Biochemist: A phenylalanine stands out on one helix of this site, among leucines and glutamates. The target is a bacterial gamma carbonic anhydrase family protein: MILKYRNKTPVIDDTSLVVENATLIGEVYVGQYSSIWFSAVLRADLDYISIGNHTSVQDGTVIHVAENLPTKVGNYVTIGHGAILHGCIVKDNALIGSGANILDEVVIGENSIIAAGTVVTPKTVIPANSMVMGIPGKVVREITQEERFLLREHAAAYVELMKNYKLGG

The starting design is an 83-residue minibinder: GLLRRLVRLLREIAAAEDPEERRELLEEYEEVYREAVRAYREKRKEMSAKRRAGKGDPEAEAELATAEELMAHALDLARRAAR

Structure prediction before any mutation:
Amino acid sequence: MILKYRNKTPVIDDTSLVVENATLIGEVYVGQYSSIWFSAVLRADLDYISIGNHTSVQDGTVIHVAENLPTKVGNYVTIGHGAILHGCIVKDNALIGSGANILDEVVIGENSIIAAGTVVTPKTVIPANSMVMGIPGKVVREITQEERFLLREHAAAYVELMKNYKLGG
Amino acid sequence: GLLRRLVRLLREIAAAEDPEERRELLEEYEEVYREAVRAYREKRKEMSAKRRAGKGDPEAEAELATAEELMAHALDLARRAAR
């Protein structure tokens, strides 16, 4: 469901997938080969939401913004099921684990993994290549070479999956 | 470990030019993948039991859930690479 708000309509690249029951409202940008999955809600009514290229926003994820705090998601990002992103920046090649909460003014550095269920509290800046866990989220180690390889391959898998959905399966 | 073996095999599948070699590597990948899934399933059962007993380890659970998430489409990736 694609909804206009104050003369702003989501801008969705022709190569991307937005499933029928996903809800996108207002100034939302979705880049090339990205996908917005079932029951996801992207509500850009106080500032914009940008989703880069080759990025998946998985089932039940909620993305919102605050006044003067857009939510910006880079390229090759995987946003796991039921995540909450609110007024934050997620740089390229990151994984936001299922059920994680990324709150206002947080920056997730590139190639970082936010473990499932983590709550990254406001104004936290996570360096590149970090493994983050807990409530509140703390860097517990650097990403391994194997994890970094799988981050990109996992994003690529979602590109292939969304292509299959566009073709009817 | 099992994750390292899977990454190595996926790279070997992607690099192989001979379709028969790709098929053989995919068969090995599928065996290692099944082993990894069984190992994660057993870890999940152990962690659920510990949590119910009041001996939960939230960091270990988060790490397992993250590994499961990274593995969710690994078999499809290997099949695509072997095509």

Structural biologist: That is target F149, which meets binder helix 1, while helix 3 runs from target M133 to E160. All structures and binding outcomes here are computed, not measured. Each design is compared with the best so far, the reference.

Biochemist: Binder L70, in helix 3, rests on target L95 and L150. Does L70A bring a gain, a loss or no real change?

Structural biologist: A large predicted loss, with no reliable pose. Alanine probably leaves a gap between those leucines.

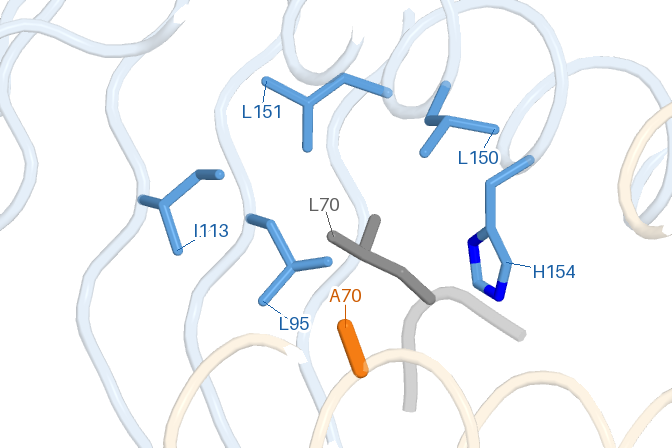
L70A near target L95, L150 and H154, with the old side chain gray, the new orange and target residues blue. Throughout, dashed lines are the polar contacts of just the one model drawn; the text follows the consensus of the predictions, so the two can differ.

Biochemist: Binder R4, in helix 1, salt-bridges target E146, and A62, in helix 3, grazes A115 and A116. What is the expected effect of R4E+A62L?

Structural biologist: Much weaker binding is expected, and the placement is uncertain. Charge repulsion or crowding could be responsible; the pair doesn't separate them.

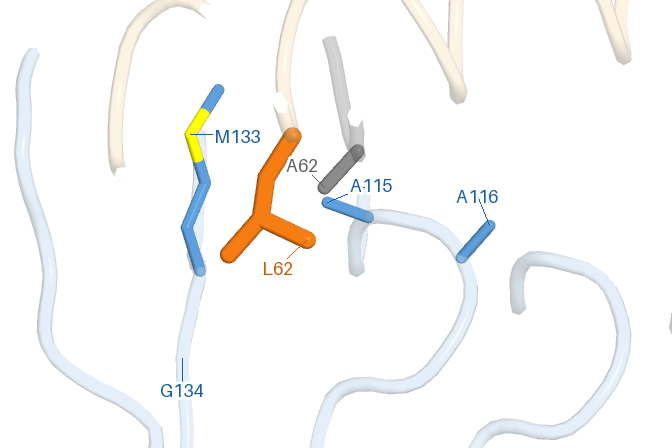
A62L beside target A115, A116 and M133.

Biochemist: Binder M71, in helix 3, has no consistent target contact. How does predicted affinity change with M71L?

Structural biologist: It rises, making this the reference. L71 reaches target L150, plausibly extending the hydrophobic cluster. Binder L70 adds L151 and E69 gains a backbone hydrogen bond with H154, though L3 loosens from L150.

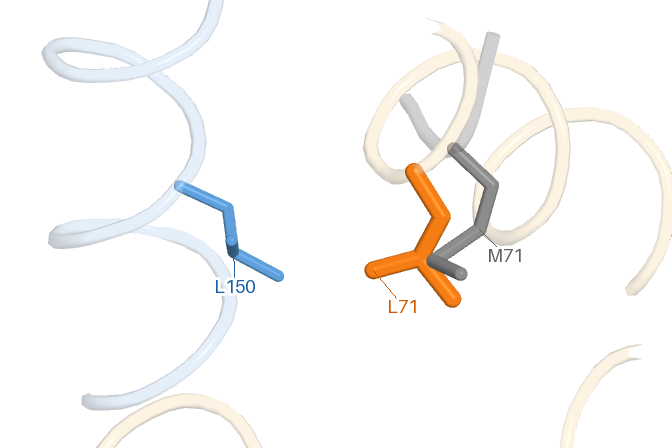
M71L next to target L150.

Biochemist: Binder L3, in helix 1, brushes target E146 and L150. E63, in helix 3, lies on M133 and salt-bridges R141, near the like-charged E147. Gain or loss for L3W+E63D?

Structural biologist: A large predicted loss, without a dependable pose. Tryptophan may be too bulky, or aspartate too short for R141.

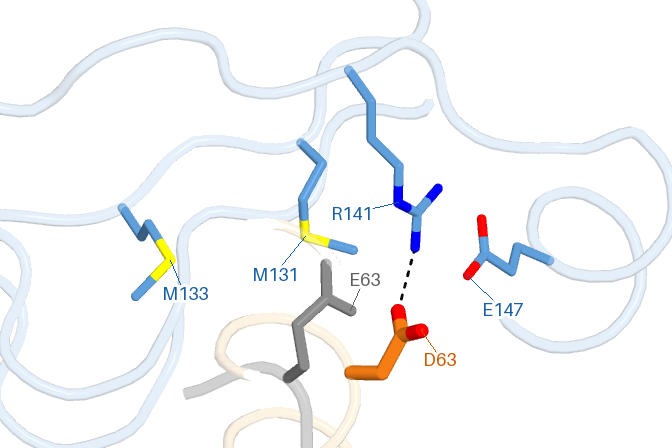
E63D near target M133, R141 and E147.

Biochemist: Binder L77, in helix 3, sits against target E153 and A157. What should L77D do?

Structural biologist: It is expected to diminish binding sharply. The binder adopts another pose, with D77 hydrogen-bonding to Y158 and touching L161. An acid beside E153 is probably unwelcome.

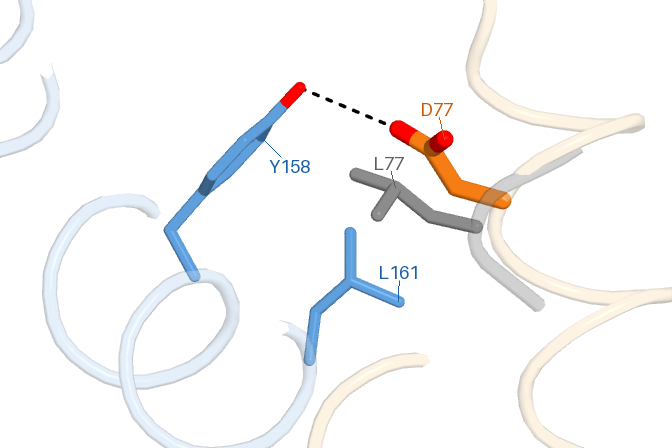
L77D with target Y158 and L161, the old binder overlaid on the new pose.

Biochemist: Binder L10, in helix 1, touches target F149 and E153. Where does L10V take predicted affinity?

Structural biologist: Down. Valine keeps F149 but loses E153, presumably for lack of reach, and binder L70 loses a contact with E147.

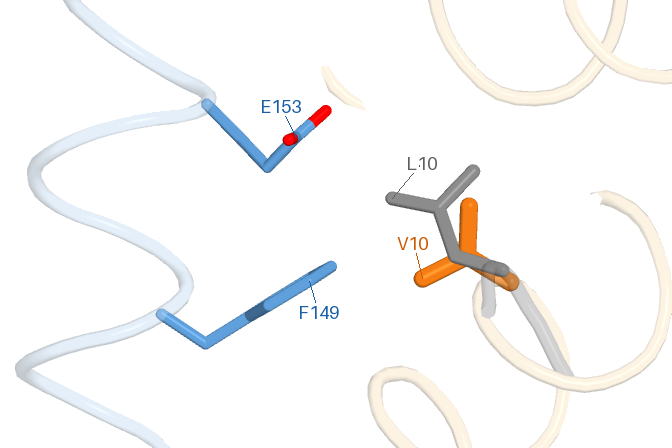
L10V beside target F149 and E153.

Biochemist: Back to binder E63, on target M133 and R141. Is E63Y a gain or a loss?

Structural biologist: A large predicted loss, and no trustworthy pose emerges. Tyrosine cannot form the salt bridge, which may explain it.

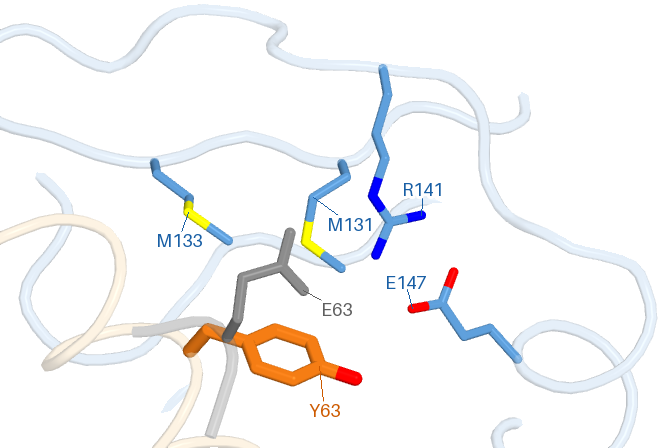
E63Y among target M131, M133, R141 and E147.

Biochemist: Binder V7, in helix 1, nestles against target E146, F149 and L150. What do you expect from V7M?

Structural biologist: Far weaker predicted binding, with no clear docking. The space probably suits a compact side chain better than long methionine.

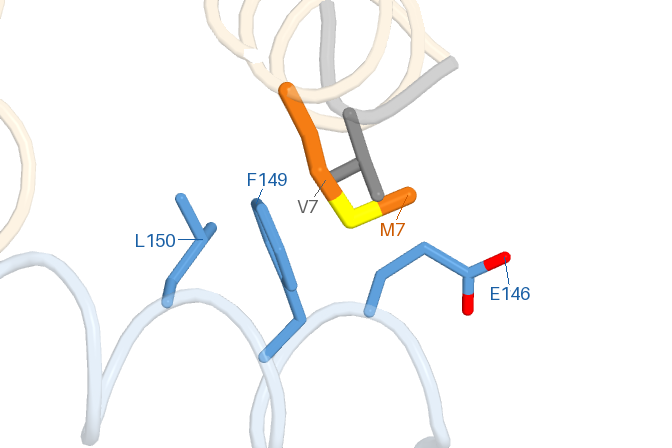
V7M with target E146, F149 and L150.

Biochemist: In the reference, binder A62 touches target M133. How does predicted affinity respond to A62E?

Structural biologist: It falls steeply, and the pose is unresolved. A larger, charged group likely fits poorly against that methionine.

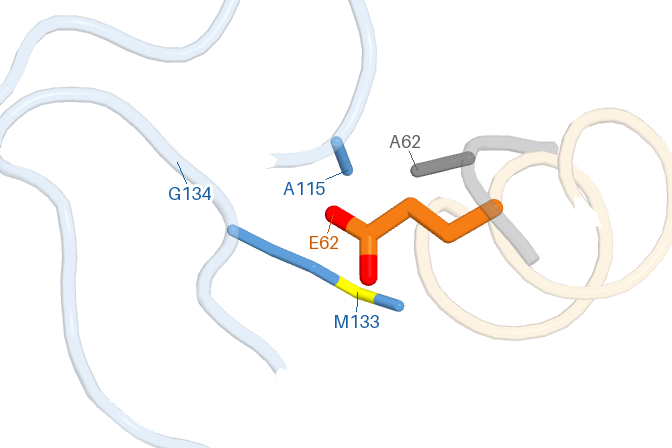
A62E near target A115, M133 and G134, the variant overlaid on the earlier pose.

Biochemist: Binder E69, in helix 3, hydrogen-bonds to target S98's side chain and backbone, besides its backbone bond with H154. Gain or loss with E69I?

Structural biologist: A predicted loss. Isoleucine only skims L95, G97, S98 and H154, and binder E59 and A62 leave M133. The missing hydrogen bonds are a likely cause.

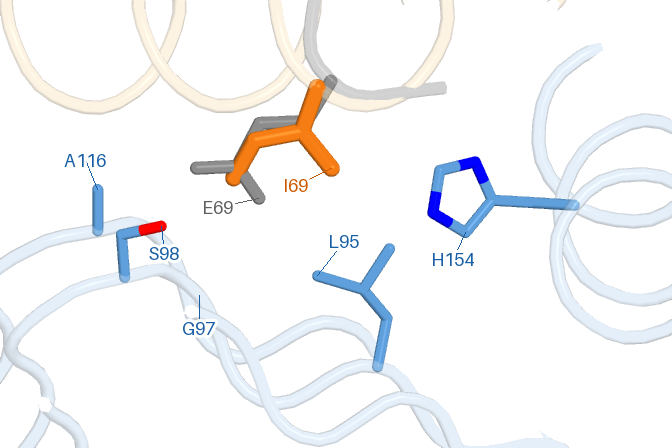
E69I near target L95, G97, S98 and H154.

Biochemist: Binder R4 pairs with target E146, and H73, in helix 3, leans on A157 and Y158. What is expected of R4N+H73Q?

Structural biologist: Greatly diminished binding is expected, with no convincing pose. A charge and a ring disappear together, so either could matter.

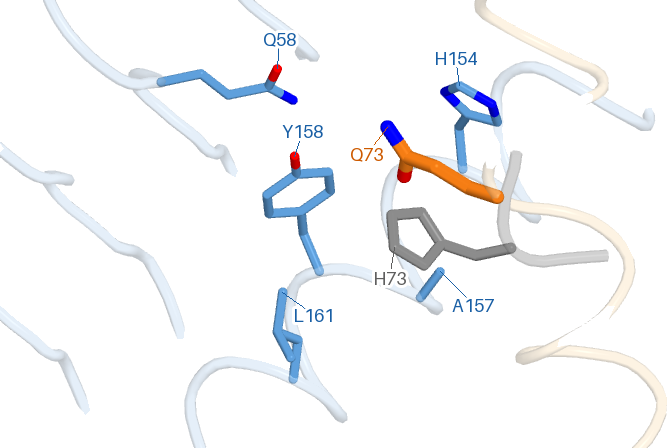
H73Q beside target H154, A157 and Y158.

Biochemist: Binder L10 again, against target F149 and E153. What happens to predicted affinity with L10N?

Structural biologist: It falls. Asparagine hardly reaches either, and binder L70 loses E147. A short polar group seems to cover the phenylalanine poorly.

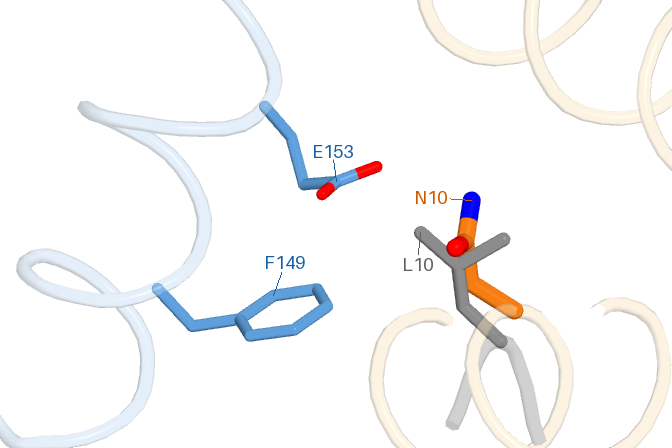
L10N facing target F149 and E153.

Biochemist: And E69L, replacing the binder glutamate bonded to target S98: gain or loss?

Structural biologist: A predicted loss. Leucine contacts L95 and H154 and keeps the backbone bond, while binder L3 regains L150 and L70 loses E147. As with isoleucine, hydrophobic contact apparently doesn't repay the lost S98 bonds.

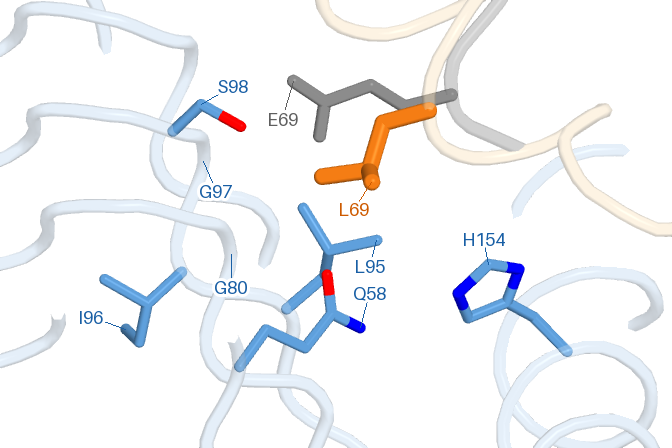
E69L near target L95, S98 and H154.

Biochemist: What is the expected effect of L77H, where the binder leucine meets target E153 and A157?

Structural biologist: It is expected to enhance binding, and becomes the reference. Histidine keeps both contacts and hydrogen-bonds to E153, probably complementing the acid that aspartate would repel. Binder L3 regains L150, although L70 loses E147 and E69 loses its bond to the S98 backbone.

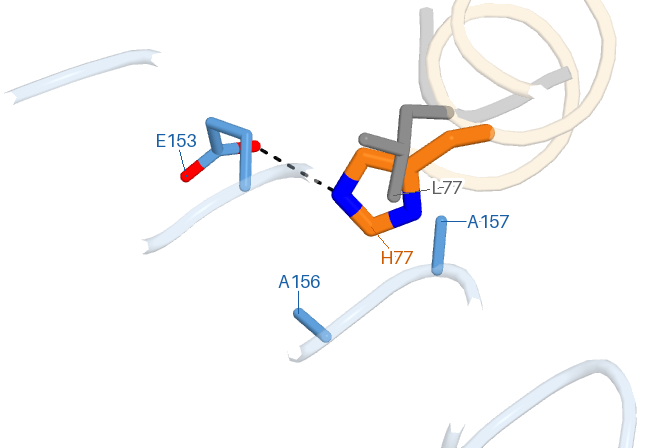
L77H with target E153, A156 and A157.

Biochemist: Binder E63 still holds target M133 and R141, and L70 contacts L95, L150 and L151. Describe predicted affinity after E63T+L70A.

Structural biologist: It drops heavily, leaving no credible pose. L70A was already damaging alone, so this says little about threonine.

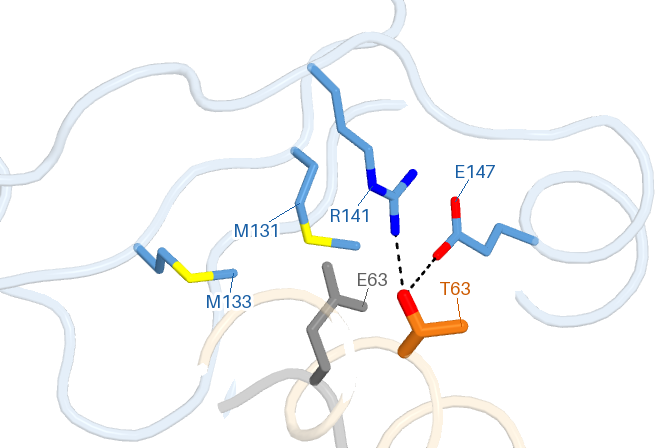
E63T near target M133, R141 and E147.

Biochemist: Binder T66, in helix 3, presses on target I113. Gain or loss from T66S?

Structural biologist: A large predicted loss. Serine hydrogen-bonds to the A116 backbone, but the I113 contact goes, and binder A62 leaves M133. Threonine's methyl group probably supplies important packing.

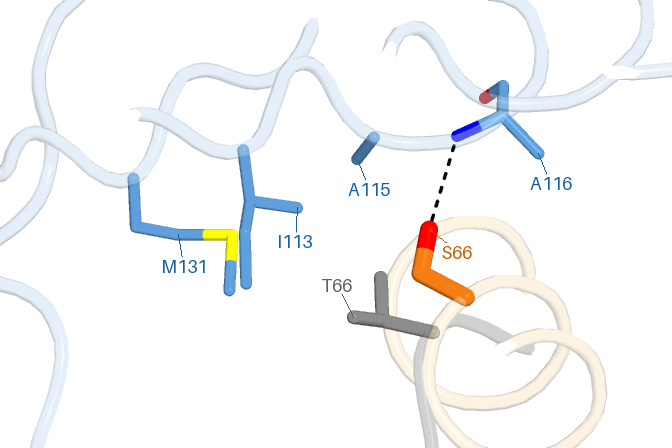
T66S beside target I113, A115 and A116.

Biochemist: What should E63Y do in the current reference, where that binder glutamate still pairs with target R141?

Structural biologist: Much weaker binding is again expected, though now there is a pose. Tyrosine lies on M131 and M133 without the salt bridge. Binder T66 shifts from I113 to A115 and A116, and E69 gains G97, while A62 loses M133 and H77 its packing against E153. The ring seemingly cannot replace the charge.

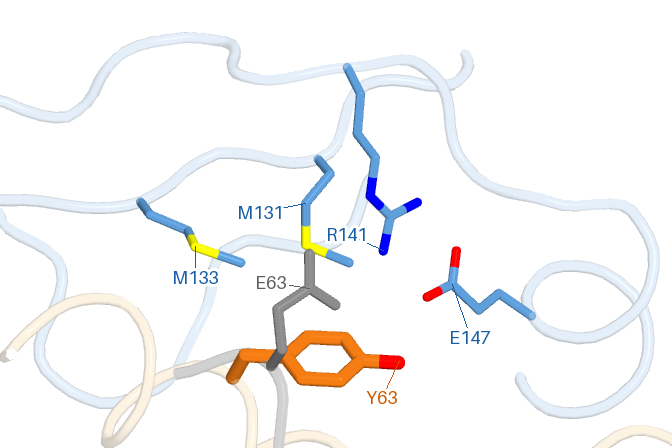
E63Y against target M131 and M133, near R141.

Biochemist: Binder L10 now contacts only target F149, and A72, in helix 3, has no regular partner. How does predicted affinity change with L10K+A72S?

Structural biologist: It rises greatly, giving a new reference. K10 lies along F149 and salt-bridges E153, S72 grazes H154, and binder L70 recovers E147. Lysine offers reach and charge that valine and asparagine lack, a plausible explanation, but neither mutation is tested alone.

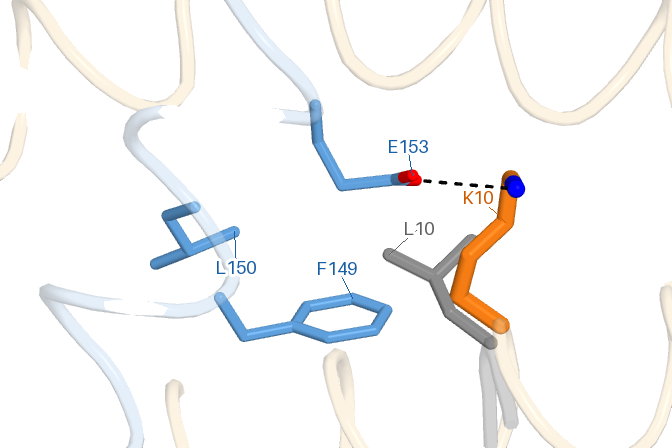
L10K with target F149, L150 and E153.

Biochemist: Which design is best overall?

Structural biologist: That one, carrying M71L+L77H+L10K+A72S. Its modelled interface is confident, and its predicted binding is far better than the start's: GLLRRLVRLKREIAAAEDPEERRELLEEYEEVYREAVRAYREKRKEMSAKRRAGKGDPEAEAELATAEELLSHALDHARRAAR

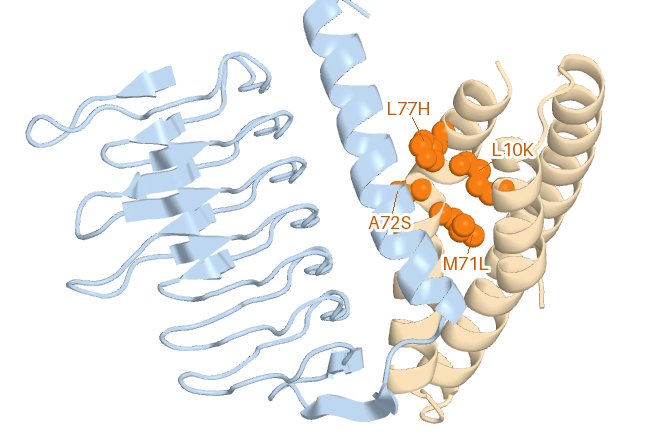
The whole final complex, target pale blue and binder pale orange, with side chains changed from the start as orange spheres.

Biochemist: So what does this target want from a binder?

Structural biologist: The predictions favor a hydrophobic center around target L150, made from compact V7 and leucines at binder positions 70 and 71. They also favor T66 against target I113 and a small alanine at 62 against M133.

Around that center, they favor complementary polar groups: binder E63 for target R141, H77 for E153, and glutamate over hydrophobic residues at 69, near S98. A long, positive side chain at 10 appears to serve both F149 and E153, with the caveat that it arrives alongside S72. Binder R4 pairs with target E146 and H73 meets Y158, though neither is changed alone.

The predictions argue against shortening binder positions 10, 66 or 70, lengthening 7, placing acids at 62 or 77, and trading the salt bridge at 63 for an aromatic ring.